Client: Which surface of the target, a SnoaL-like domain-containing protein from Rhodobacterales, does my 68-residue minibinder cover?

Target: MYDSEFRELLDDISYCFITGDIQSWRNRIIAPFSLVTKHGAEILETEDALRENFGLYRQACTIMGLDEVYREPVSLEACPDGTWLGTYTTHLLAKGKRATAPYTATGLLHLREGRFLMSAILNARGHHEWTGSNIDHETS

Starting binder: NSKAITKQMRNFFKKVMDMDADDEAEFQAEFLEILQKDDEEKFKELLKKFGLADIDFDDLKDFLQAMP

Backbone model:
């Protein structure tokens, strides 16, 4: 039963962007860390690269006026090699309103000393889930 | 390439963070509304209004969605 640990991982990598608690975030991240988007993969290999990445998203949250970031678990799947795939939806909020449409990502997770650590984030998309914002404005 | 997009975002955020308090507050309110309404044309207008580099709105959204 690792659902509680997955929720703890998600909490540790969410509120930190509002408070600036880089250590909460860093303790859950494995270097090298892979950011996989529609533009390809960016590999964060060094402590400086990780720190810079956290700082960029901190600045983004500040500029958007966010006061809440939370991530909602969608699924957690054990792999035969002992890794895990954790899928979650991210919600960015400013004063109780969504700043963007929610978006879904999958993390490649490793269980170490009873804790999930992440080595990659995959923005694996259907076209609505990746861009997200058009879904809230479209009628079916 | 993803490194070029990250550099563009770094420059964009730095410029906004360097604004005085009144300009930053105005920018933030308009920027948040643009994101909420997914309004690419208003985003382009916002960039011109504040003398910011012309960055692609889809690249900005993709960057935000990669927050680990």
């Amino acid at each position: 039963m690792y659902d509680s640990e997955f929720r703890e991982l998600l909490d540790d990598i969410s509120y930190c962007f509002i408070t600036g608690d880089i250590q909460s975030w860093r303790n859950r991240i494995i270097a090298p860390f892979s950011l996989v988007t529609k533009h390809g993969a960016e590999i964060l290999e060094t402590e400086d690269a990780l720190r810079e990445n956290f700082g960029l998203y901190r600045q983004a949250c500040t500029i958007m006026g966010l006061d809440e970031v939370y991530r909602e678990p969608v699924s957690l799947e054990a792999c035969p090699d002992g890794t895990w795939l954790g899928t979650y939806t991210t919600h960015l909020l400013a004063k109780g309103k969504r700043a963007t449409a929610p978006y879904t990502a999958t993390g490649l997770l490793h269980l170490r000393e009873g804790r999930f650590l992440m080595s990659a984030i995959l923005n694996a998309r259907g076209h609505h889930e990746w861009t997200g914002s058009n879904i809230d404005h479209e009628t079916s | 390439n993803s490194k070029a997009i990250t550099k563009q975002m770094r420059n964009f955020f730095k410029k906004v963070m360097d604004m005085d308090a009144d300009d930053e507050a105005e920018f933030q309110a308009e920027f948040l509304e643009i994101l909420q309404k997914d309004d690419e044309e208003k985003f382009k207008e916002l960039l011109k209004k504040f003398g910011l580099a012309d960055i692609d709105f889809d690249d900005l959204k993709d960057f935000l969605q990669a927050m680990p």

Consultant: Binder helices 1 and 2 flank the target's helical stretch around L56, I63 and M64. Helix 4 passes target K38 and H39, and the tail reaches a hydrophobic pocket around target F17, W25 and Y57. All structures and outcomes here are predicted, not measured. Each round is compared with the reference, the best design so far, and edits carry forward only if they beat it.

Client: What do F27L, L35I and L64R do?

Consultant: Computed binding goes down sharply. The original binder residues rest against target I63 and M64, and the variant cannot be placed reliably. Arginine's charge may suit that greasy patch poorly, but the edits cannot be separated.

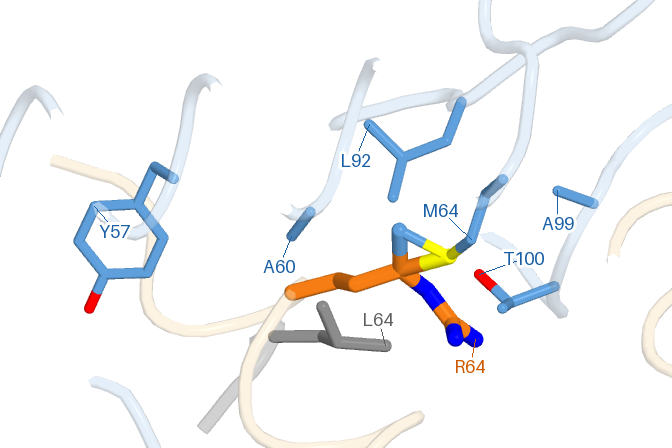
Binder L64R near target Y57, M64 and L92, with the old side chain gray, the new one orange and target residues blue. Dashes in these pictures mark polar contacts in a single prediction; the text follows the consensus of the predictions, so the two can differ.

Client: And R10Y, F13Y and P68G?

Consultant: They are predicted to impair binding severely. Y10 cannot keep the salt bridge to target E52, and Y13 shifts from target L56 toward Q59. Binder P68 nestles against target W25, F33, L35 and Y57, whereas glycine, lacking a side chain, only skims the pocket.

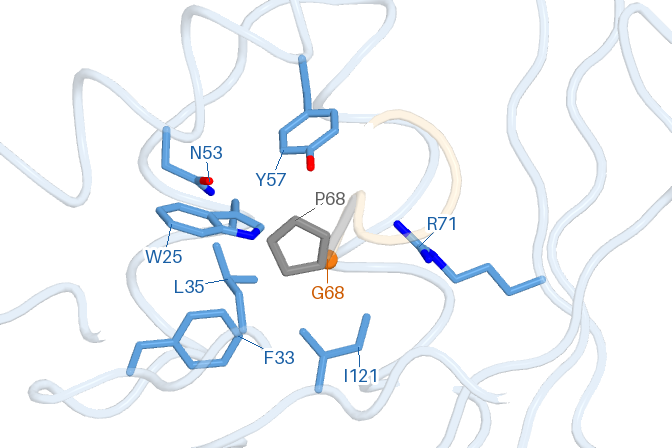
Binder P68G near target W25, F33 and Y57.

Client: How about R10H, V16F and Q28S?

Consultant: These are expected to reduce affinity. H10 trades the salt bridge with target E52 for a hydrogen bond, and F16 still meets target I63. The shorter S28 keeps a hydrogen bond to the target backbone at I63, but loses the one at T62.

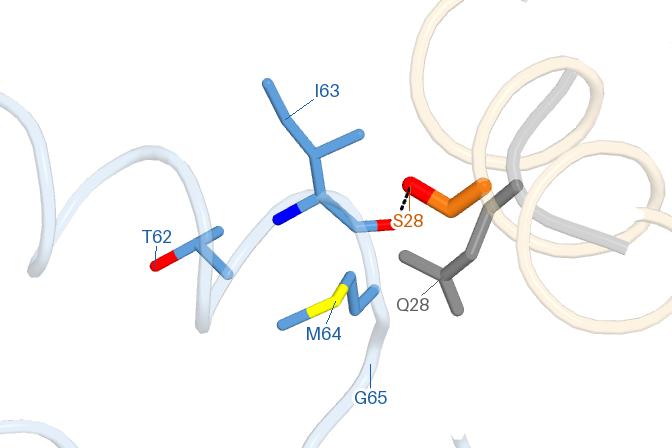
Binder Q28S beside target T62, I63 and M64.

Client: What about L35M, L64I and M67D?

Consultant: The variant is predicted to bind far more weakly. M35 adds contact with target T100, while I64 loses a backbone hydrogen bond to target Y103. D67 forms a salt bridge with target R71 but abandons target F17 and V69, plausibly a poor exchange in a hydrophobic pocket.

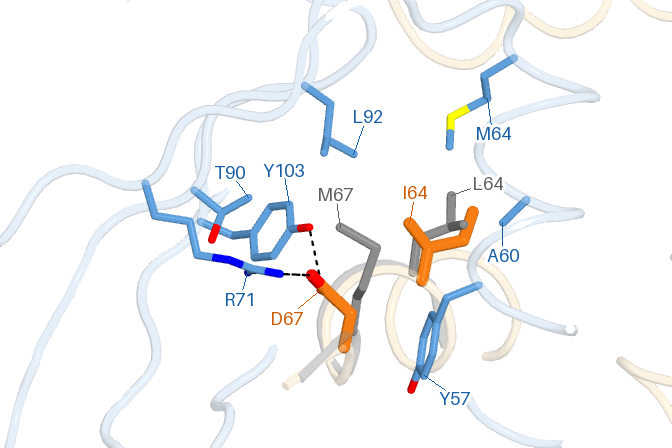
Binder M67D and L64I near target Y57, M64, R71 and Y103.

Client: A4E alone?

Consultant: Computed binding is essentially unchanged. Neither side chain makes lasting contact with the target, so the reference stays.

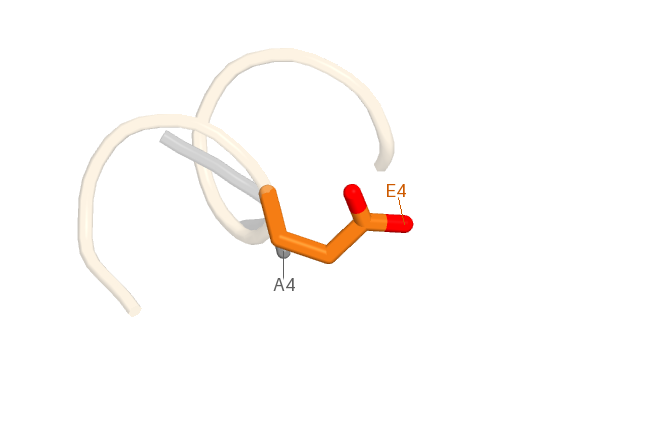
Binder A4E, with no target residue close enough to draw.

Client: And R10L?

Consultant: It underperforms in silico. Leucine leans on target L56 but cannot pair with target E52. This lone edit suggests the salt bridge is worth more than the hydrophobic contact replacing it.

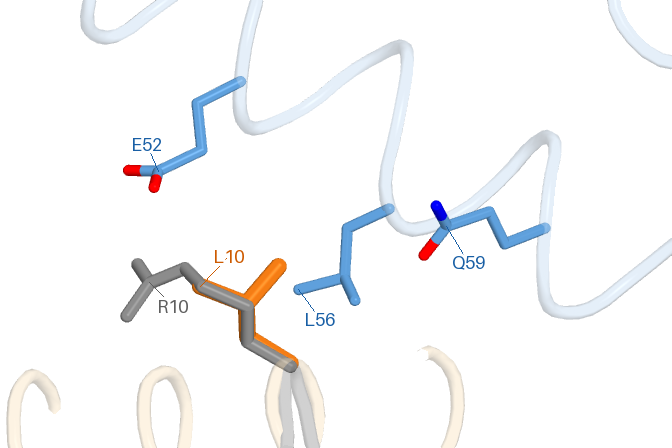
Binder R10L near target E52 and L56.

Client: What happens with V16I, L35Q and D62N?

Consultant: Computed binding goes down steeply. I16 stays on target I63, and Q35 adds a hydrogen bond to target M64's backbone. However, N62 largely withdraws from target K38 and H39, and binder Q36 and D59 lose hydrogen bonds to target A99 and H39, respectively.

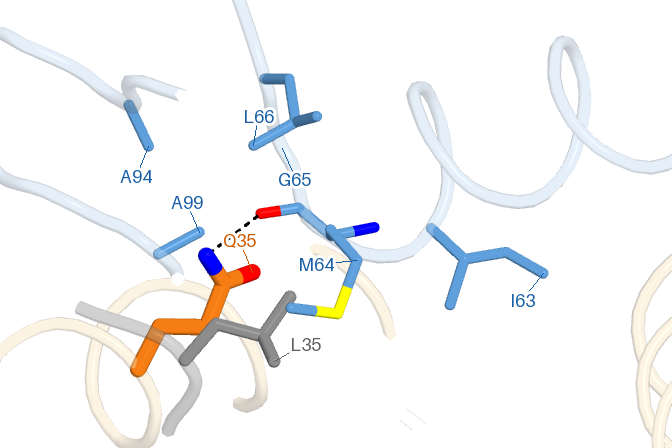
Binder L35Q near target M64 and A99, with the old binder laid onto the new pose.

Client: F13L, D38E and D62P?

Consultant: Predicted affinity holds about level. L13 still covers target L56, A60 and I63, P62 keeps target K38 and H39, and E38 has no steady partner. The preserved packing may explain the tolerance.

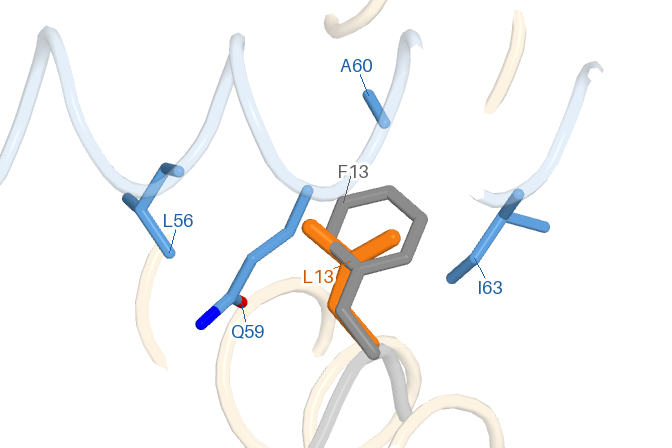
Binder F13L against target L56, A60 and I63.

Client: What does S2A do?

Consultant: It is predicted to improve binding, and becomes the reference. Serine only grazes the target, whereas alanine settles against target H39 and E42, with a backbone-to-backbone hydrogen bond to H39. Binder D62 also gains hydrogen bonds to target N123. Alanine favors helices, which may help seat this end.

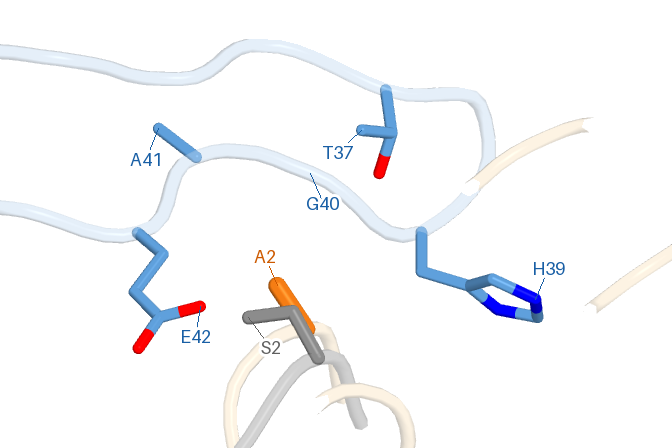
Binder S2A beside target H39 and E42.

Client: And F27L, on that new reference?

Consultant: It is expected to reduce affinity. The smaller leucine scarcely reaches target I63, suggesting the ring's reach matters. Binder D62 also swaps its bonds to target N123 for others, including salt bridges to target K38 and R125.

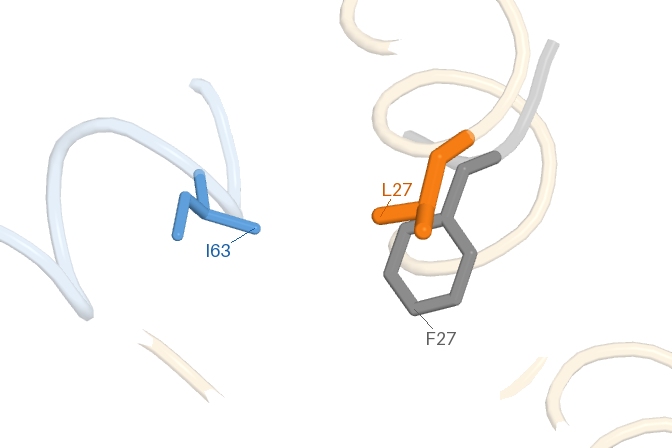
Binder F27L beside target I63.

Client: How do D59F, K61L and Q65A fare?

Consultant: They underperform badly in silico. F59 touches target H39 but forfeits aspartate's hydrogen bond to it and salt bridge to target K38. L61 and A65 both reach target R125, though A65 leaves target N123. The lost charge pairing is one plausible cause.

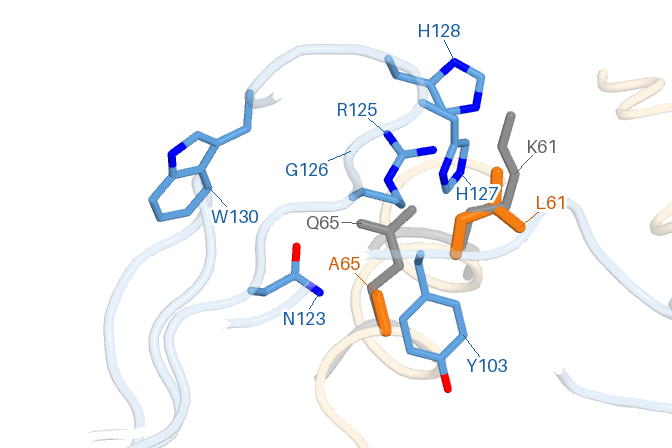
Binder Q65A and K61L near target Y103, N123 and R125.

Client: N1L, Q28L and D59N?

Consultant: Predicted binding is much weaker. L1 gains contact with target H39, but L28 cannot hydrogen-bond to the target backbone, and neutral N59 loses the salt bridge to target K38. Binder F27 and F31 also slip off target I63 and M64, respectively.

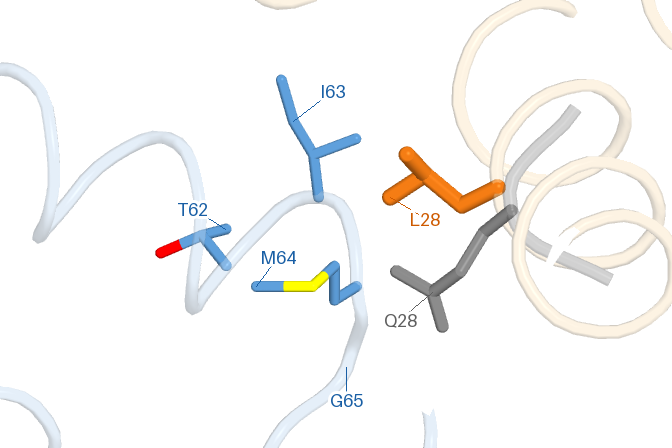
Binder Q28L beside target T62, I63 and M64.

Client: What about Q65H?

Consultant: Computed binding hardly moves. Histidine, also polar and similar in size, lies against target Y103 and N123 as glutamine does.

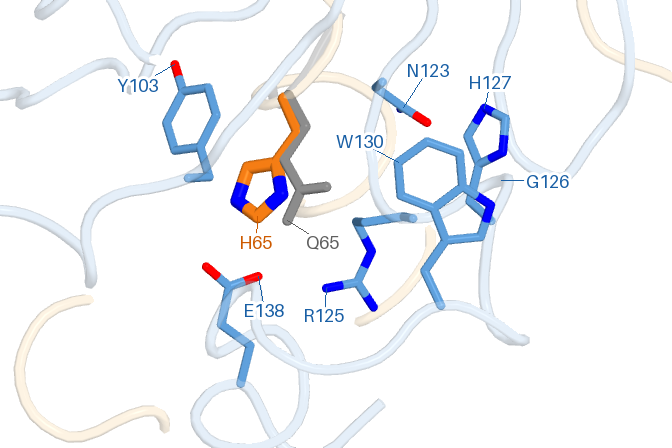
Binder Q65H near target Y103 and N123.

Client: And I5L?

Consultant: It is predicted to impair binding. Leucine still meets target H39, but binder A2 loses its packing there. The different branching may unsettle their shared fit.

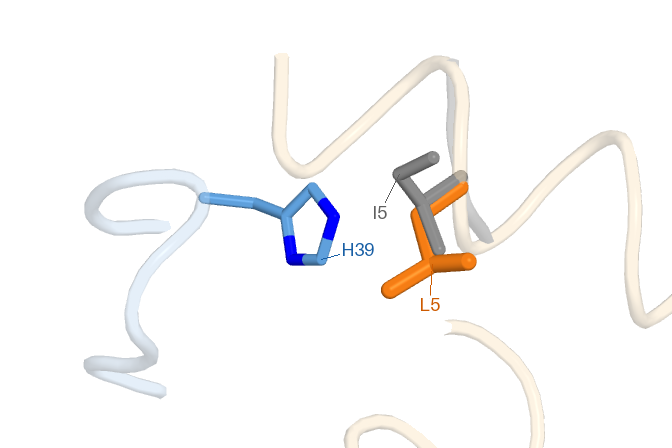
Binder I5L beside target H39.

Client: What comes of F12L, Q28K and K61I?

Consultant: Together they are expected to enhance affinity, and all three enter the reference. Position 12 stays off the interface. K28 retains contact with target I63 without glutamine's hydrogen bonds, so those appear dispensable. I61 newly meets target R125, and binder M67 gains target C61. Removing a positive charge near that arginine may help, but K61L does so too in a losing variant, and no edit can claim sole credit.

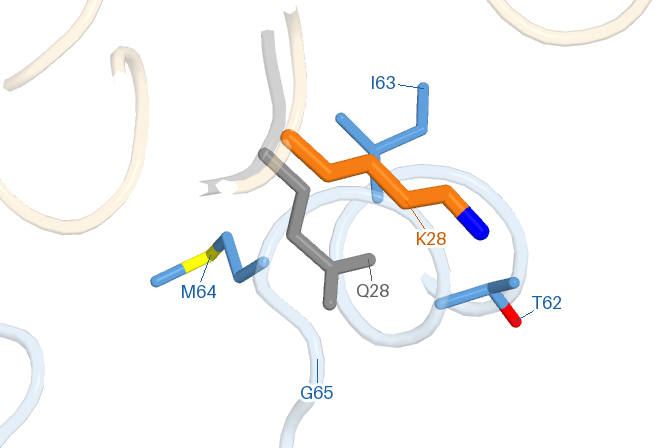
Binder Q28K beside target T62, I63 and M64.

Client: R10V, D62N and F63L?

Consultant: Computed binding goes down heavily. V10 loses the salt bridge to target E52, and N62 the hydrogen bonds to target K38 and N123. L63 keeps its backbone bond to target Y57 but not the ring's packing against target L56 and Y57.

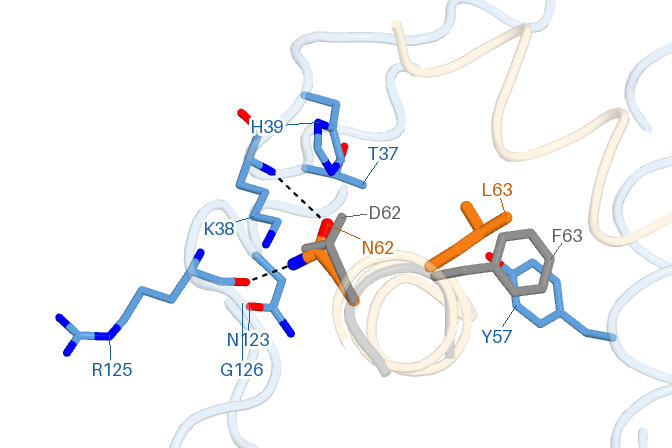
Binder D62N and F63L near target K38, Y57 and N123.

Client: How does P68V do?

Consultant: Predicted affinity is about the same. Valine makes fewer contacts but keeps target W25, F33 and the backbone bond to R71, so a compact hydrophobic residue seems sufficient.

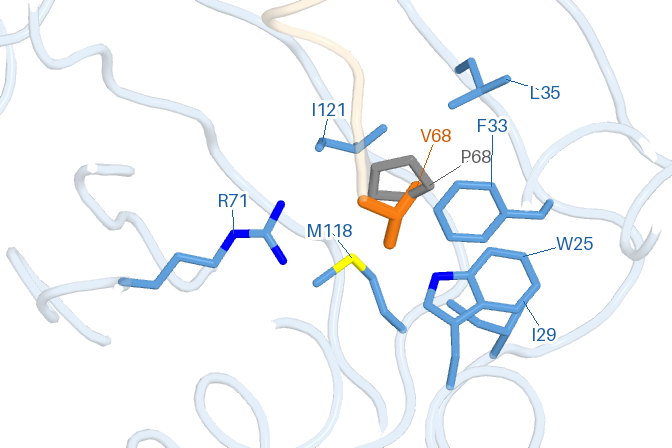
Binder P68V near target W25, F33 and R71.

Client: And A2Y, F31W and M67L?

Consultant: The variant is predicted to bind far more weakly. Y2 leaves target H39 and hydrogen-bonds to target N53 and Y57, while binder T6 loses its bond to target E42, suggesting helix 1 shifts. W31 keeps target I63 and M64, but L67 no longer reaches target C61 or V69.

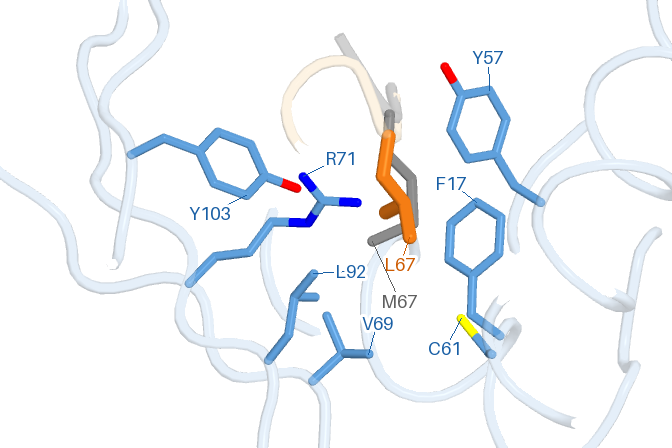
Binder M67L near target F17, Y57, C61 and V69.

Client: Which design is best overall?

Consultant: The one carrying S2A, F12L, Q28K and K61I, which far outperforms the start in silico and has a confidently predicted interface.

Final binder: NAKAITKQMRNLFKKVMDMDADDEAEFKAEFLEILQKDDEEKFKELLKKFGLADIDFDDLIDFLQAMP

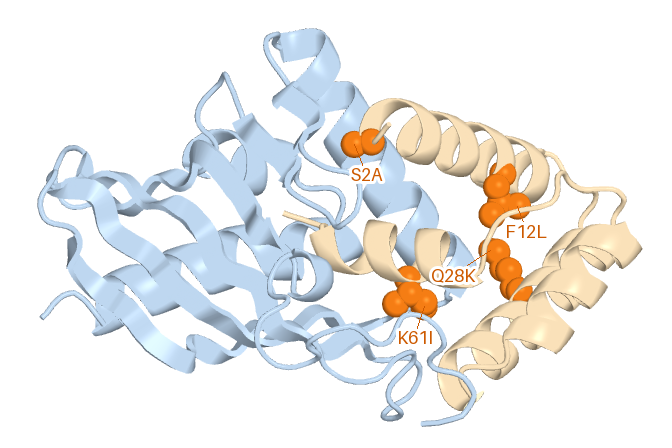
The final complex, with the target pale blue, the binder pale orange and side chains differing from the start as orange spheres.

Client: So what does this target want?

Consultant: Judging by single edits, the predictions favor binder A2 and I5 against target H39, R10 paired with target E52, and aromatic F27 on target I63. They accept glutamine or histidine at binder position 65, and proline or valine at 68.

Contacts and grouped edits point, less certainly, to hydrophobic binder residues at 13, 31, 35, 63 and 64 over target L56, Y57, I63 and M64. They also favor binder D59 near target K38, I61 against target R125, and flexible M67 in the pocket. Avoid leucine at binder positions 5, 10 and 27, and be wary of charge at 64 or 67, glycine at 68, bulk at 2 and a neutral residue at 59.